# Mutating a nanobody against an Smr domain-containing protein

A histidine stood at the end of a helix, just ahead of a loop arginine, on an Smr domain-containing protein from Russulaceae. The surface around it was the target site for a nanobody. All structures and binding outcomes described here were computed, and none was measured.

Target sequence: MHVCLAHNLQIEERTIDVHRLKTREAIRKAEIAIRDALAAGDTRLRVICGSGNHSLGKIPSLKLALVAAMEQHRIETEVDPYNPGVLNIKLPIS

Starting nanobody: QVQLVESGGGLVQVGGSLRLSCVVSGSVDSYAIMGWYRQAPGKRREMVADIFGSGNIYYAGSVKGRFTISRDNAKKTSYLQMNNVKPEDTGVYYCRLFSGRGYWGQGTQVTVSS

The predicted pose of the binder on its target:
């Protein structure tokens, strides 16, 4: 009983870090992580993409590209309310 | 109502080739993740190949260079070309579609014999 419950209780949130990657590479890593998360039945994926202290706008270009890629697949995203360098990807329960 | 139907499975000799097809019926939005998974007896279902709406394609390391995934959006069909098959490729192959939600086919058996 404890071993089975411990496995369920110890499910860690899936996280990838793409903040140092070029846009194409970041999208590929995110897609692989989404595939793995969907196969595992995970409902969330955290993507560390960087806060982007850029003069170009309020949102870093990498974050915008990731959001656009997720929308192409009908995947909902949310910027982490406590860490603007993190994009939370919401996956449907399957 | 979305349904996925695999075909093309069967018996194939080691080193041979086989082509699997997956036809999607029903109403599906554009730009979906289409993929192939497989399950051998007593093992977990594992990813074989995926193609994303971006056009990016991903393979399991064990099939790279031997298998090719493709899709024909007009026919709502994905294909898995299996070349130079090995005994470890034996299993039930499942088509998968993700478009807002996930869908699985019923599976098609591939058996590699010596």
């Amino acid at each position: 009983m404890h071993v089975c419950l411990a496995h369920n209780l110890q499910i860690e949130e899936r996280t990838i870090d793409v903040h140092r990657l070029k846009t194409r590479e970041a999208i590929r890593k995110a897609e692989i992580a989404i595939r793995d998360a969907l196969a595992a039945g995970d409902t969330r994926l955290r993507v560390i993409c960087g806060s982007g202290n850029h003069s170009l706008g309020k949102i870093p270009s990498l974050k915008l590209a990731l959001v656009a890629a997720m929308e192409q697949h009908r995947i909902e995203t949310e910027v982490d309310p406590y860490n603007p360098g993190v994009l939370n990807i919401k996956l449907p329960i399957s | 109502q979305v349904q996925l139907v695999e075909s093309g499975g069967g018996l194939v000799q080691v080193g041979g080739s086989l082509r699997l097809s997956c036809v999607v019926s029903g109403s599906v939005d554009s730009y979906a993740i289409m993929g192939w998974y497989r399950q051998a007896p007593g093992k977990r279902r594992e990813m074989v190949a995926d193609i994303f709406g971006s056009g990016n394609i991903y393979y399991a390391g064990s099939v790279k260079g031997r298998f090719t995934i493709s899709r024909d959006n007009a026919k709502k069909t994905s294909y898995l070309q299996m070349n130079n098959v090995k005994p470890e490729d034996t299993g039930v192959y499942y088509c998968r579609l993700f478009s807002g939600r996930g869908y699985w086919g019923q599976g098609t058996q591939v058996t590699v014999s010596s």

Residues are numbered sequentially along each chain, not by an antibody scheme. Each round began from the best design so far.

## Round 1: Y31->L and F52->Y

Binder Y31 in CDR1, which rested against target Q72, became leucine, while F52 in CDR2, which lay against target E31, R35 and H73, became tyrosine. The pair was a large predicted loss for binding. No reliable pose emerged, and neither mutation could be blamed alone.

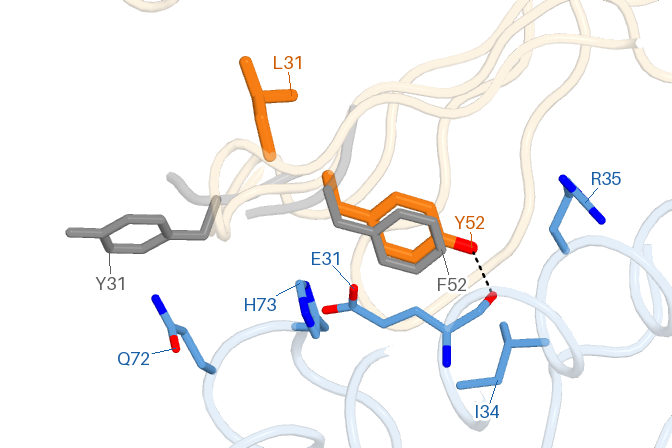
Y31->L and F52->Y near target E31, R35, Q72 and H73, with old side chains gray, new ones orange and target residues blue. In every panel, a dashed line is a polar contact in that particular model; the description keeps to bonds found in a majority of the models.

## Round 2: N56->W

N56 in CDR2 hydrogen-bonded to target E31. Computed scoring placed N56->W far below the starting design. Its placement was uncertain, but tryptophan may have been too bulky for this polar contact.

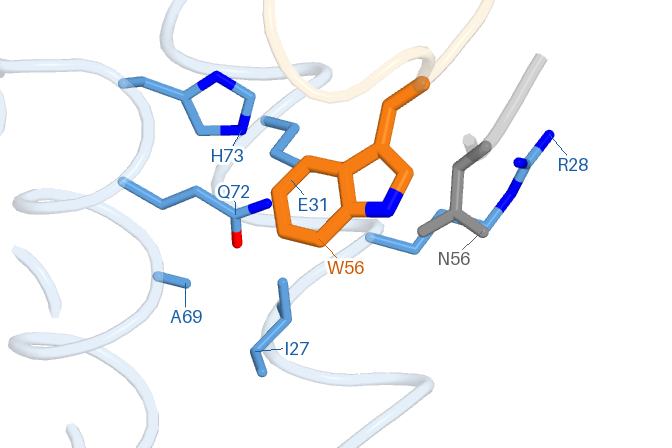
N56->W near target R28, E31 and H73.

## Round 3: G53->L and Y58->N

In CDR2, the G53 backbone hydrogen-bonded to target H73, while Y58 bonded to target E31 and leaned on E31 and I32. Once both were mutated, the predicted interaction was severely undermined. The complex could not be modelled reliably; crowding at 53 or lost aromatic packing at 58 could have been responsible.

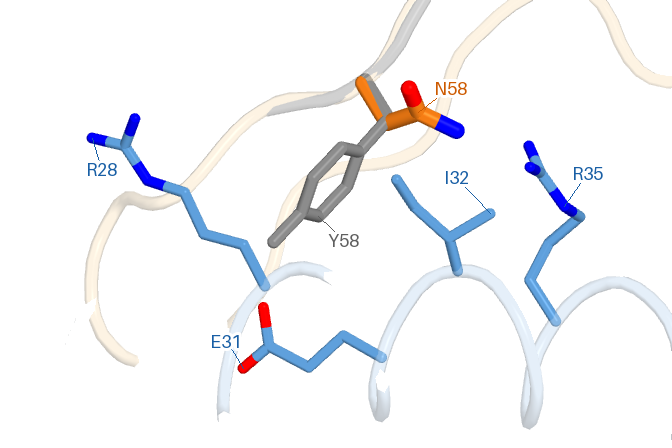
Y58->N overlaid on the earlier pose, near target E31, I32 and R35.

## Round 4: G100->Y

G100 in CDR3 only grazed target H73, R74 and P92. Versus the starting design, G100->Y was predicted to bind far worse. No dependable pose resulted, perhaps because the loop could not accommodate a rigid ring.

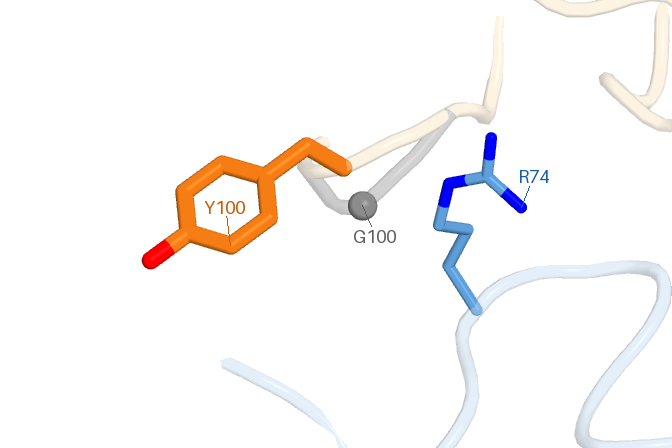
G100->Y overlaid on the earlier pose, beside target R74.

## Round 5: G100->R

The same lightly contacting glycine next became arginine. This variant lost predicted affinity. Its contacts were unresolved, although repulsion from target R74 may have contributed in this version of the nanobody.

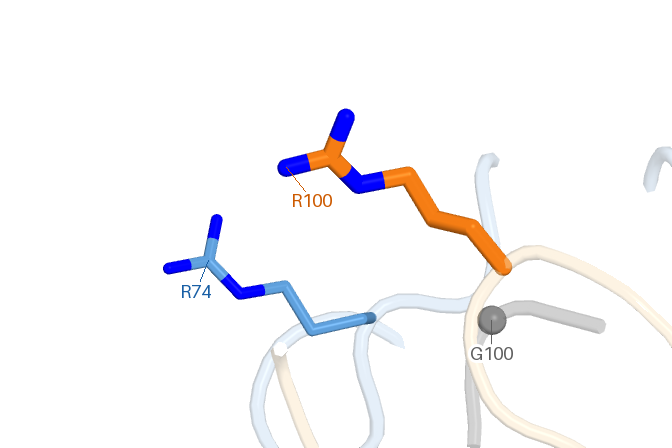
G100->R beside target R74.

## Round 6: F52->H

Histidine replaced the binder phenylalanine that lay against target E31, R35 and H73. The mutation was a large loss for modelled binding. It gave no trustworthy pose, suggesting that a smaller, more polar ring was a poor substitute.

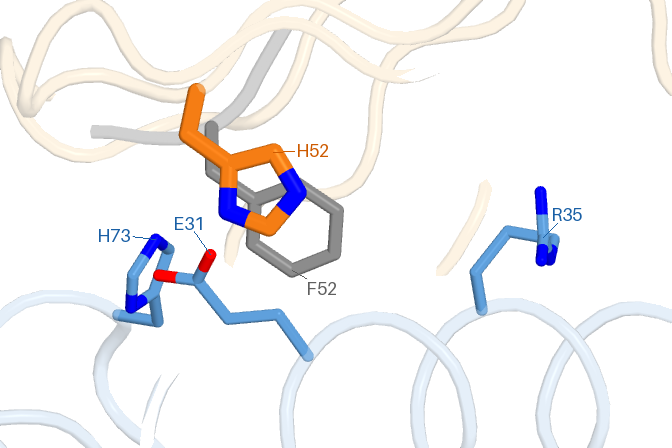
F52->H overlaid on the earlier pose, near target E31, R35 and H73.

## Round 7: S54->Q

S54 in CDR2 hydrogen-bonded to target E31. The prediction placed S54->Q far below the starting design, with no clear binding geometry. Glutamine can also donate hydrogen bonds, but it may have been too long for this spacing.

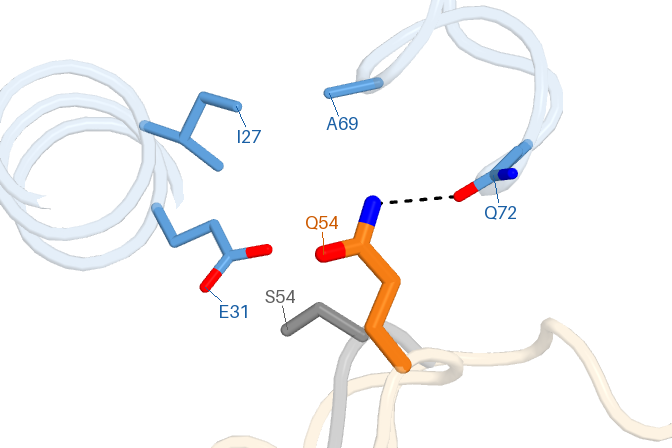
S54->Q near target I27, E31 and Q72.

## Round 8: A32->G

A32 in CDR1 made no lasting contact with the target. Once it became glycine, the predicted interaction was greatly strengthened, and the mutation was carried forward. G32 only brushed target H73, and binder Y31 lost its packing against target Q72, so the contacts did not explain the gain. Removing the methyl group may have let the loop settle differently.

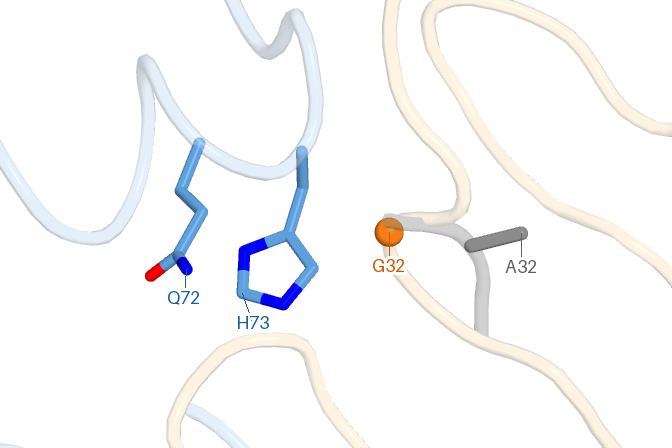
A32->G near target Q72 and H73.

## Round 9: F98->L

F98 in CDR3 covered the hydrophobic target residues L38, I75 and P92. Versus the best design so far, F98->L was predicted to bind far worse. Leucine kept I75 and P92 but lost L38. Binder D29 also lost its hold on target R74, and G53 its bond to target H73. New contacts, from binder S30 to target R74 and binder W104 to target S94, apparently could not offset a less well-filled patch.

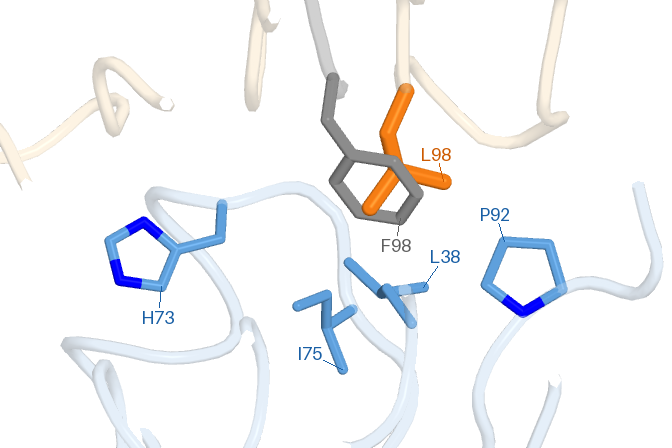
F98->L near target L38, I75 and P92.

## Round 10: F52->K

Binder F52, still against target E31, R35 and H73, became lysine. Predicted affinity fell sharply, and no convincing pose remained. Any attraction to target E31 probably could not replace the ring's packing.

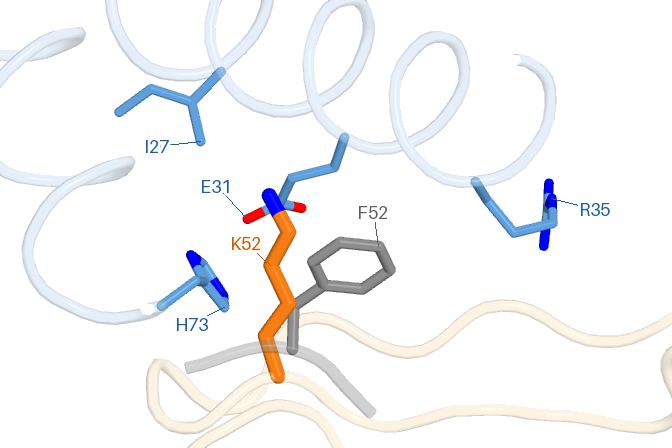
F52->K overlaid on the earlier pose, near target E31, R35 and H73.

## Round 11: I33->T

I33 in CDR1 pressed against target H73. I33->T was a large predicted loss for binding. The nanobody could not be placed with confidence; a hydroxyl group may have been unwelcome at this nonpolar position.

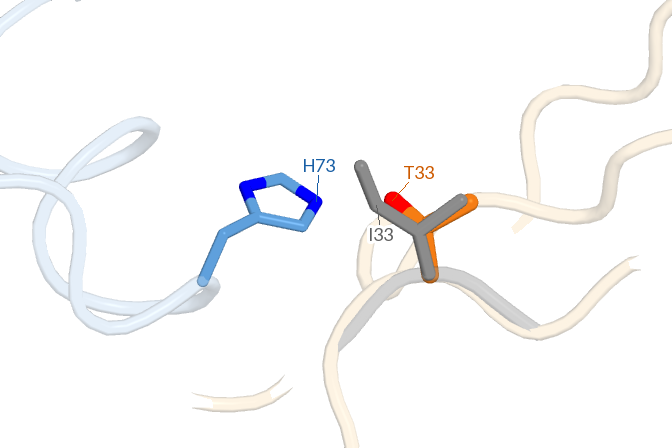
I33->T overlaid on the earlier pose, beside target H73.

## Round 12: G100->R

Binder G100, lightly touching target R74 and P92, again became arginine, now with G32 present. Computed scoring placed it above the best design so far, and it was kept. R100 formed a salt bridge with target E71, lay along target R74 and bonded to it backbone to backbone. These contacts probably outweighed the closeness of two positive charges. Only A32->G distinguished this variant from that of round 5, so the arginine's benefit depended on that earlier mutation.

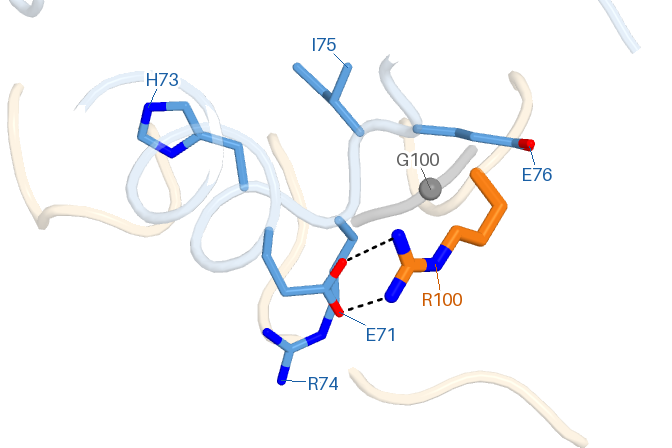
G100->R near target E71 and R74.

## Round 13: G102->V

G102 in CDR3 made backbone-to-backbone hydrogen bonds with target P92 and I93. Once it became valine, the modelled interaction was badly undermined. V102 merely grazed P92. Binder D29 lost its salt bridge to target R74, while framework Y37 and CDR2 F52 lost their packing against target A39 and R35, respectively. A branched side chain probably prevented the close backbone approach that glycine allowed.

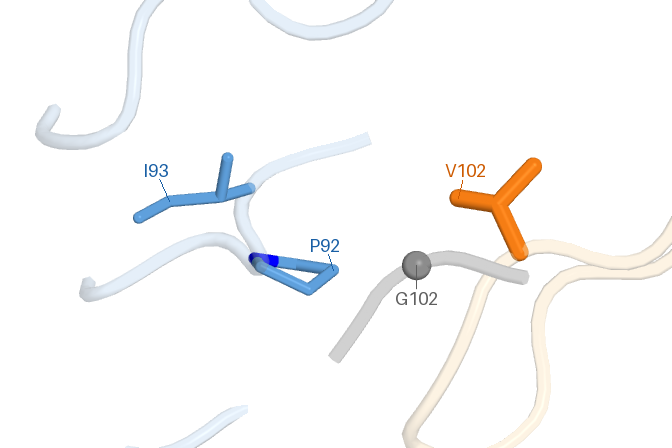
G102->V near target P92 and I93.

## Round 14: Y31->E and I33->V

In CDR1, Y31 now rested against target R74, and I33 against target H73. Versus the best design so far, the double mutant was predicted to bind better, and both mutations were carried forward. Binder E31 formed a salt bridge with target R74, while V33 lightly touched target L38, H73 and I75. The charge pairing plausibly helped, and valine, unlike threonine, stayed nonpolar, but neither mutation was tested alone.

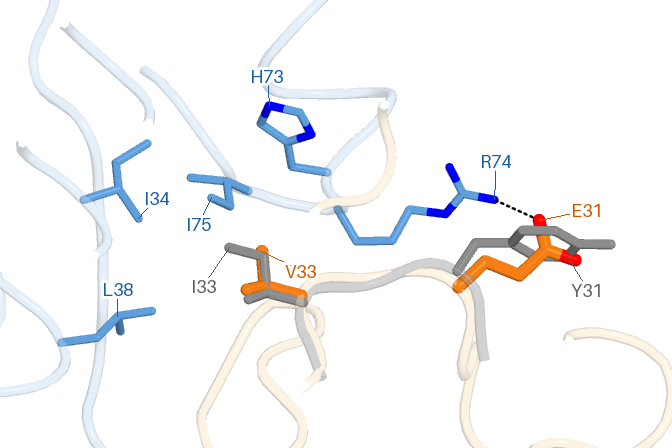
Y31->E and I33->V near target L38, H73, R74 and I75.

## Round 15: F98->R

Binder F98, by now nestled among target L38, I75, L91 and P92, became arginine. The variant suffered a large loss of predicted affinity. R98 lay instead against target A40, making a salt bridge with D42 near the like-charged R14, and binder G102 lost its bond to target P92. The hydrophobic patch was probably unable to accommodate a charge.

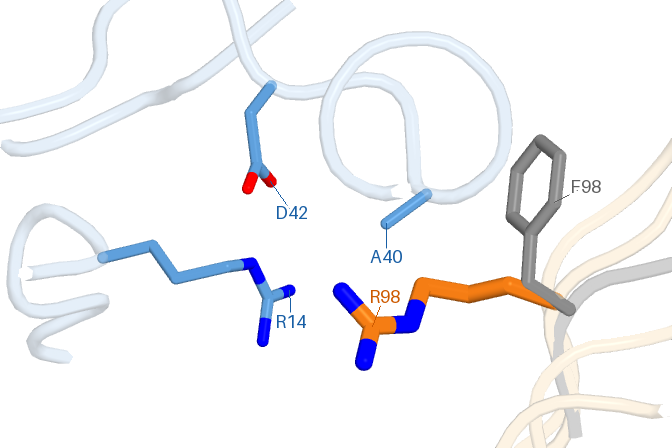
F98->R near target R14, A40 and D42, with the old binder overlaid on the new pose.

## Round 16: F52->S

Binder F52 now contacted target I34 as well as E31, R35 and H73. F52->S was a heavy loss for computed binding. No reliable pose was found, and serine was presumably too small to cover this surface.

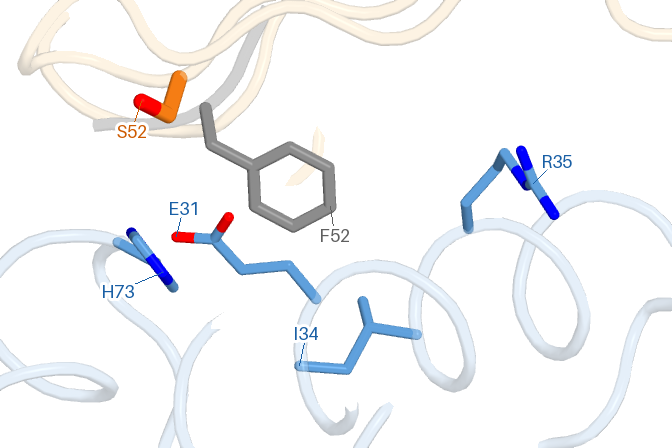
F52->S overlaid on the earlier pose, near target E31, I34, R35 and H73.

## Round 17: F98->L and R100->G

In CDR3, F98 covered the target's hydrophobic patch, and R100 engaged target E71 and R74. The prediction placed the double mutant far below the best design so far. L98 lost target L91, and G100 kept only the backbone bond to R74. Binder V33 gained packing against target H73, but binder F52, R101 and G102 lost interactions with target R35, S94 and P92, respectively. Rounds 9 and 12 suggested that both mutations contributed.

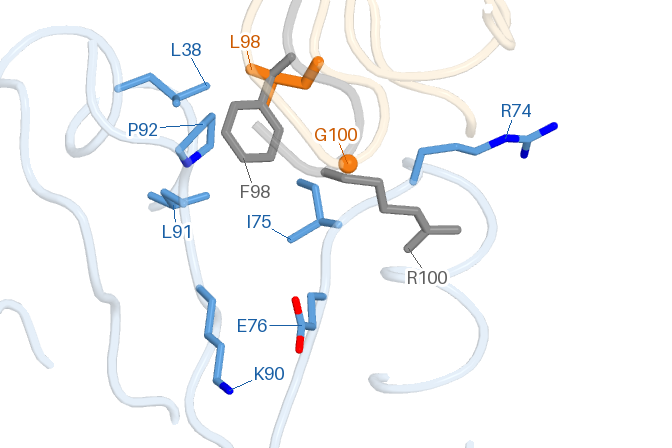
F98->L and R100->G near target L38, R74, I75, L91 and P92.

## Round 18: G32->Q and F52->S

Binder G32 skimmed target H73 and R74, while F52 lay against target E31, I34, R35 and H73. Once both were replaced, the predicted interaction was greatly weakened, and the pose became uncertain. F52->S had already been damaging alone, so the glutamine's effect remained unknown.

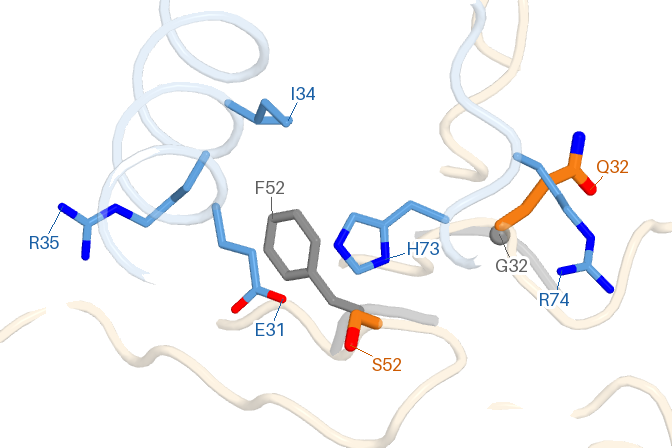
G32->Q and F52->S overlaid on the earlier pose, near target E31, R35, H73 and R74.

## Round 19: N56->Y

Binder N56 both touched and hydrogen-bonded to target E31. Versus the best design so far, N56->Y was expected to bind worse. Y56 transferred both contacts to target R28. Together with the tryptophan result, this suggested that a compact partner for target E31 suited the position better than an aromatic ring.

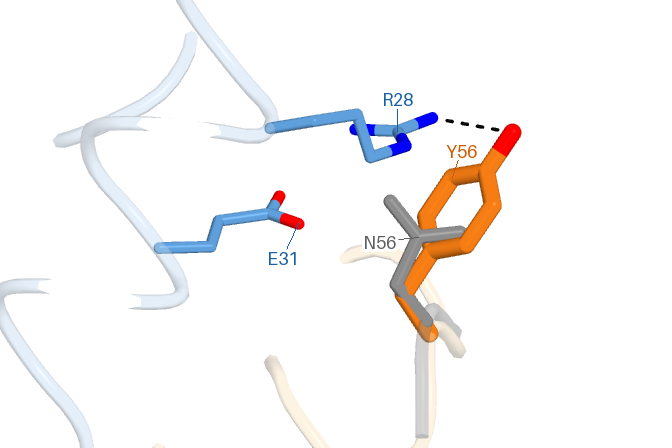
N56->Y near target R28 and E31.

## The final design: Y31->E, A32->G, I33->V and G100->R

The design from round 14 was the best overall, and it was predicted to bind far better than the start, with a confidently modelled interface.

Final sequence: QVQLVESGGGLVQVGGSLRLSCVVSGSVDSEGVMGWYRQAPGKRREMVADIFGSGNIYYAGSVKGRFTISRDNAKKTSYLQMNNVKPEDTGVYYCRLFSRRGYWGQGTQVTVSS

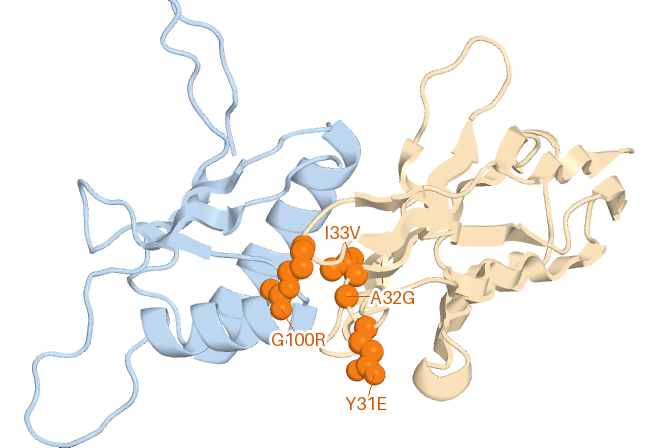
The final complex, with the target pale blue, the binder pale orange and the side chains changed from the start as orange spheres.

## What the predictions favored

The predictions favored two phenylalanine anchors in the binder: F52 against target E31, I34, R35 and H73, and F98 against target L38, I75, L91 and P92. Binder S54, N56 and Y58 supplied hydrogen bonds around target E31, while glycines 53 and 102 bonded through their backbones to target H73 and P92.

Charge pairing completed the interface, with acidic binder residues 29 and 31 facing target R74 and binder R100 reaching target E71. That arginine helped only once binder position 32 was glycine, and neighboring position 33 appeared to prefer a nonpolar side chain.

The changes to avoid in the binder were smaller, polar or charged replacements for either anchor, aromatic rings at 56, a longer side chain at 54, a hydroxyl at 33 and branching at 102.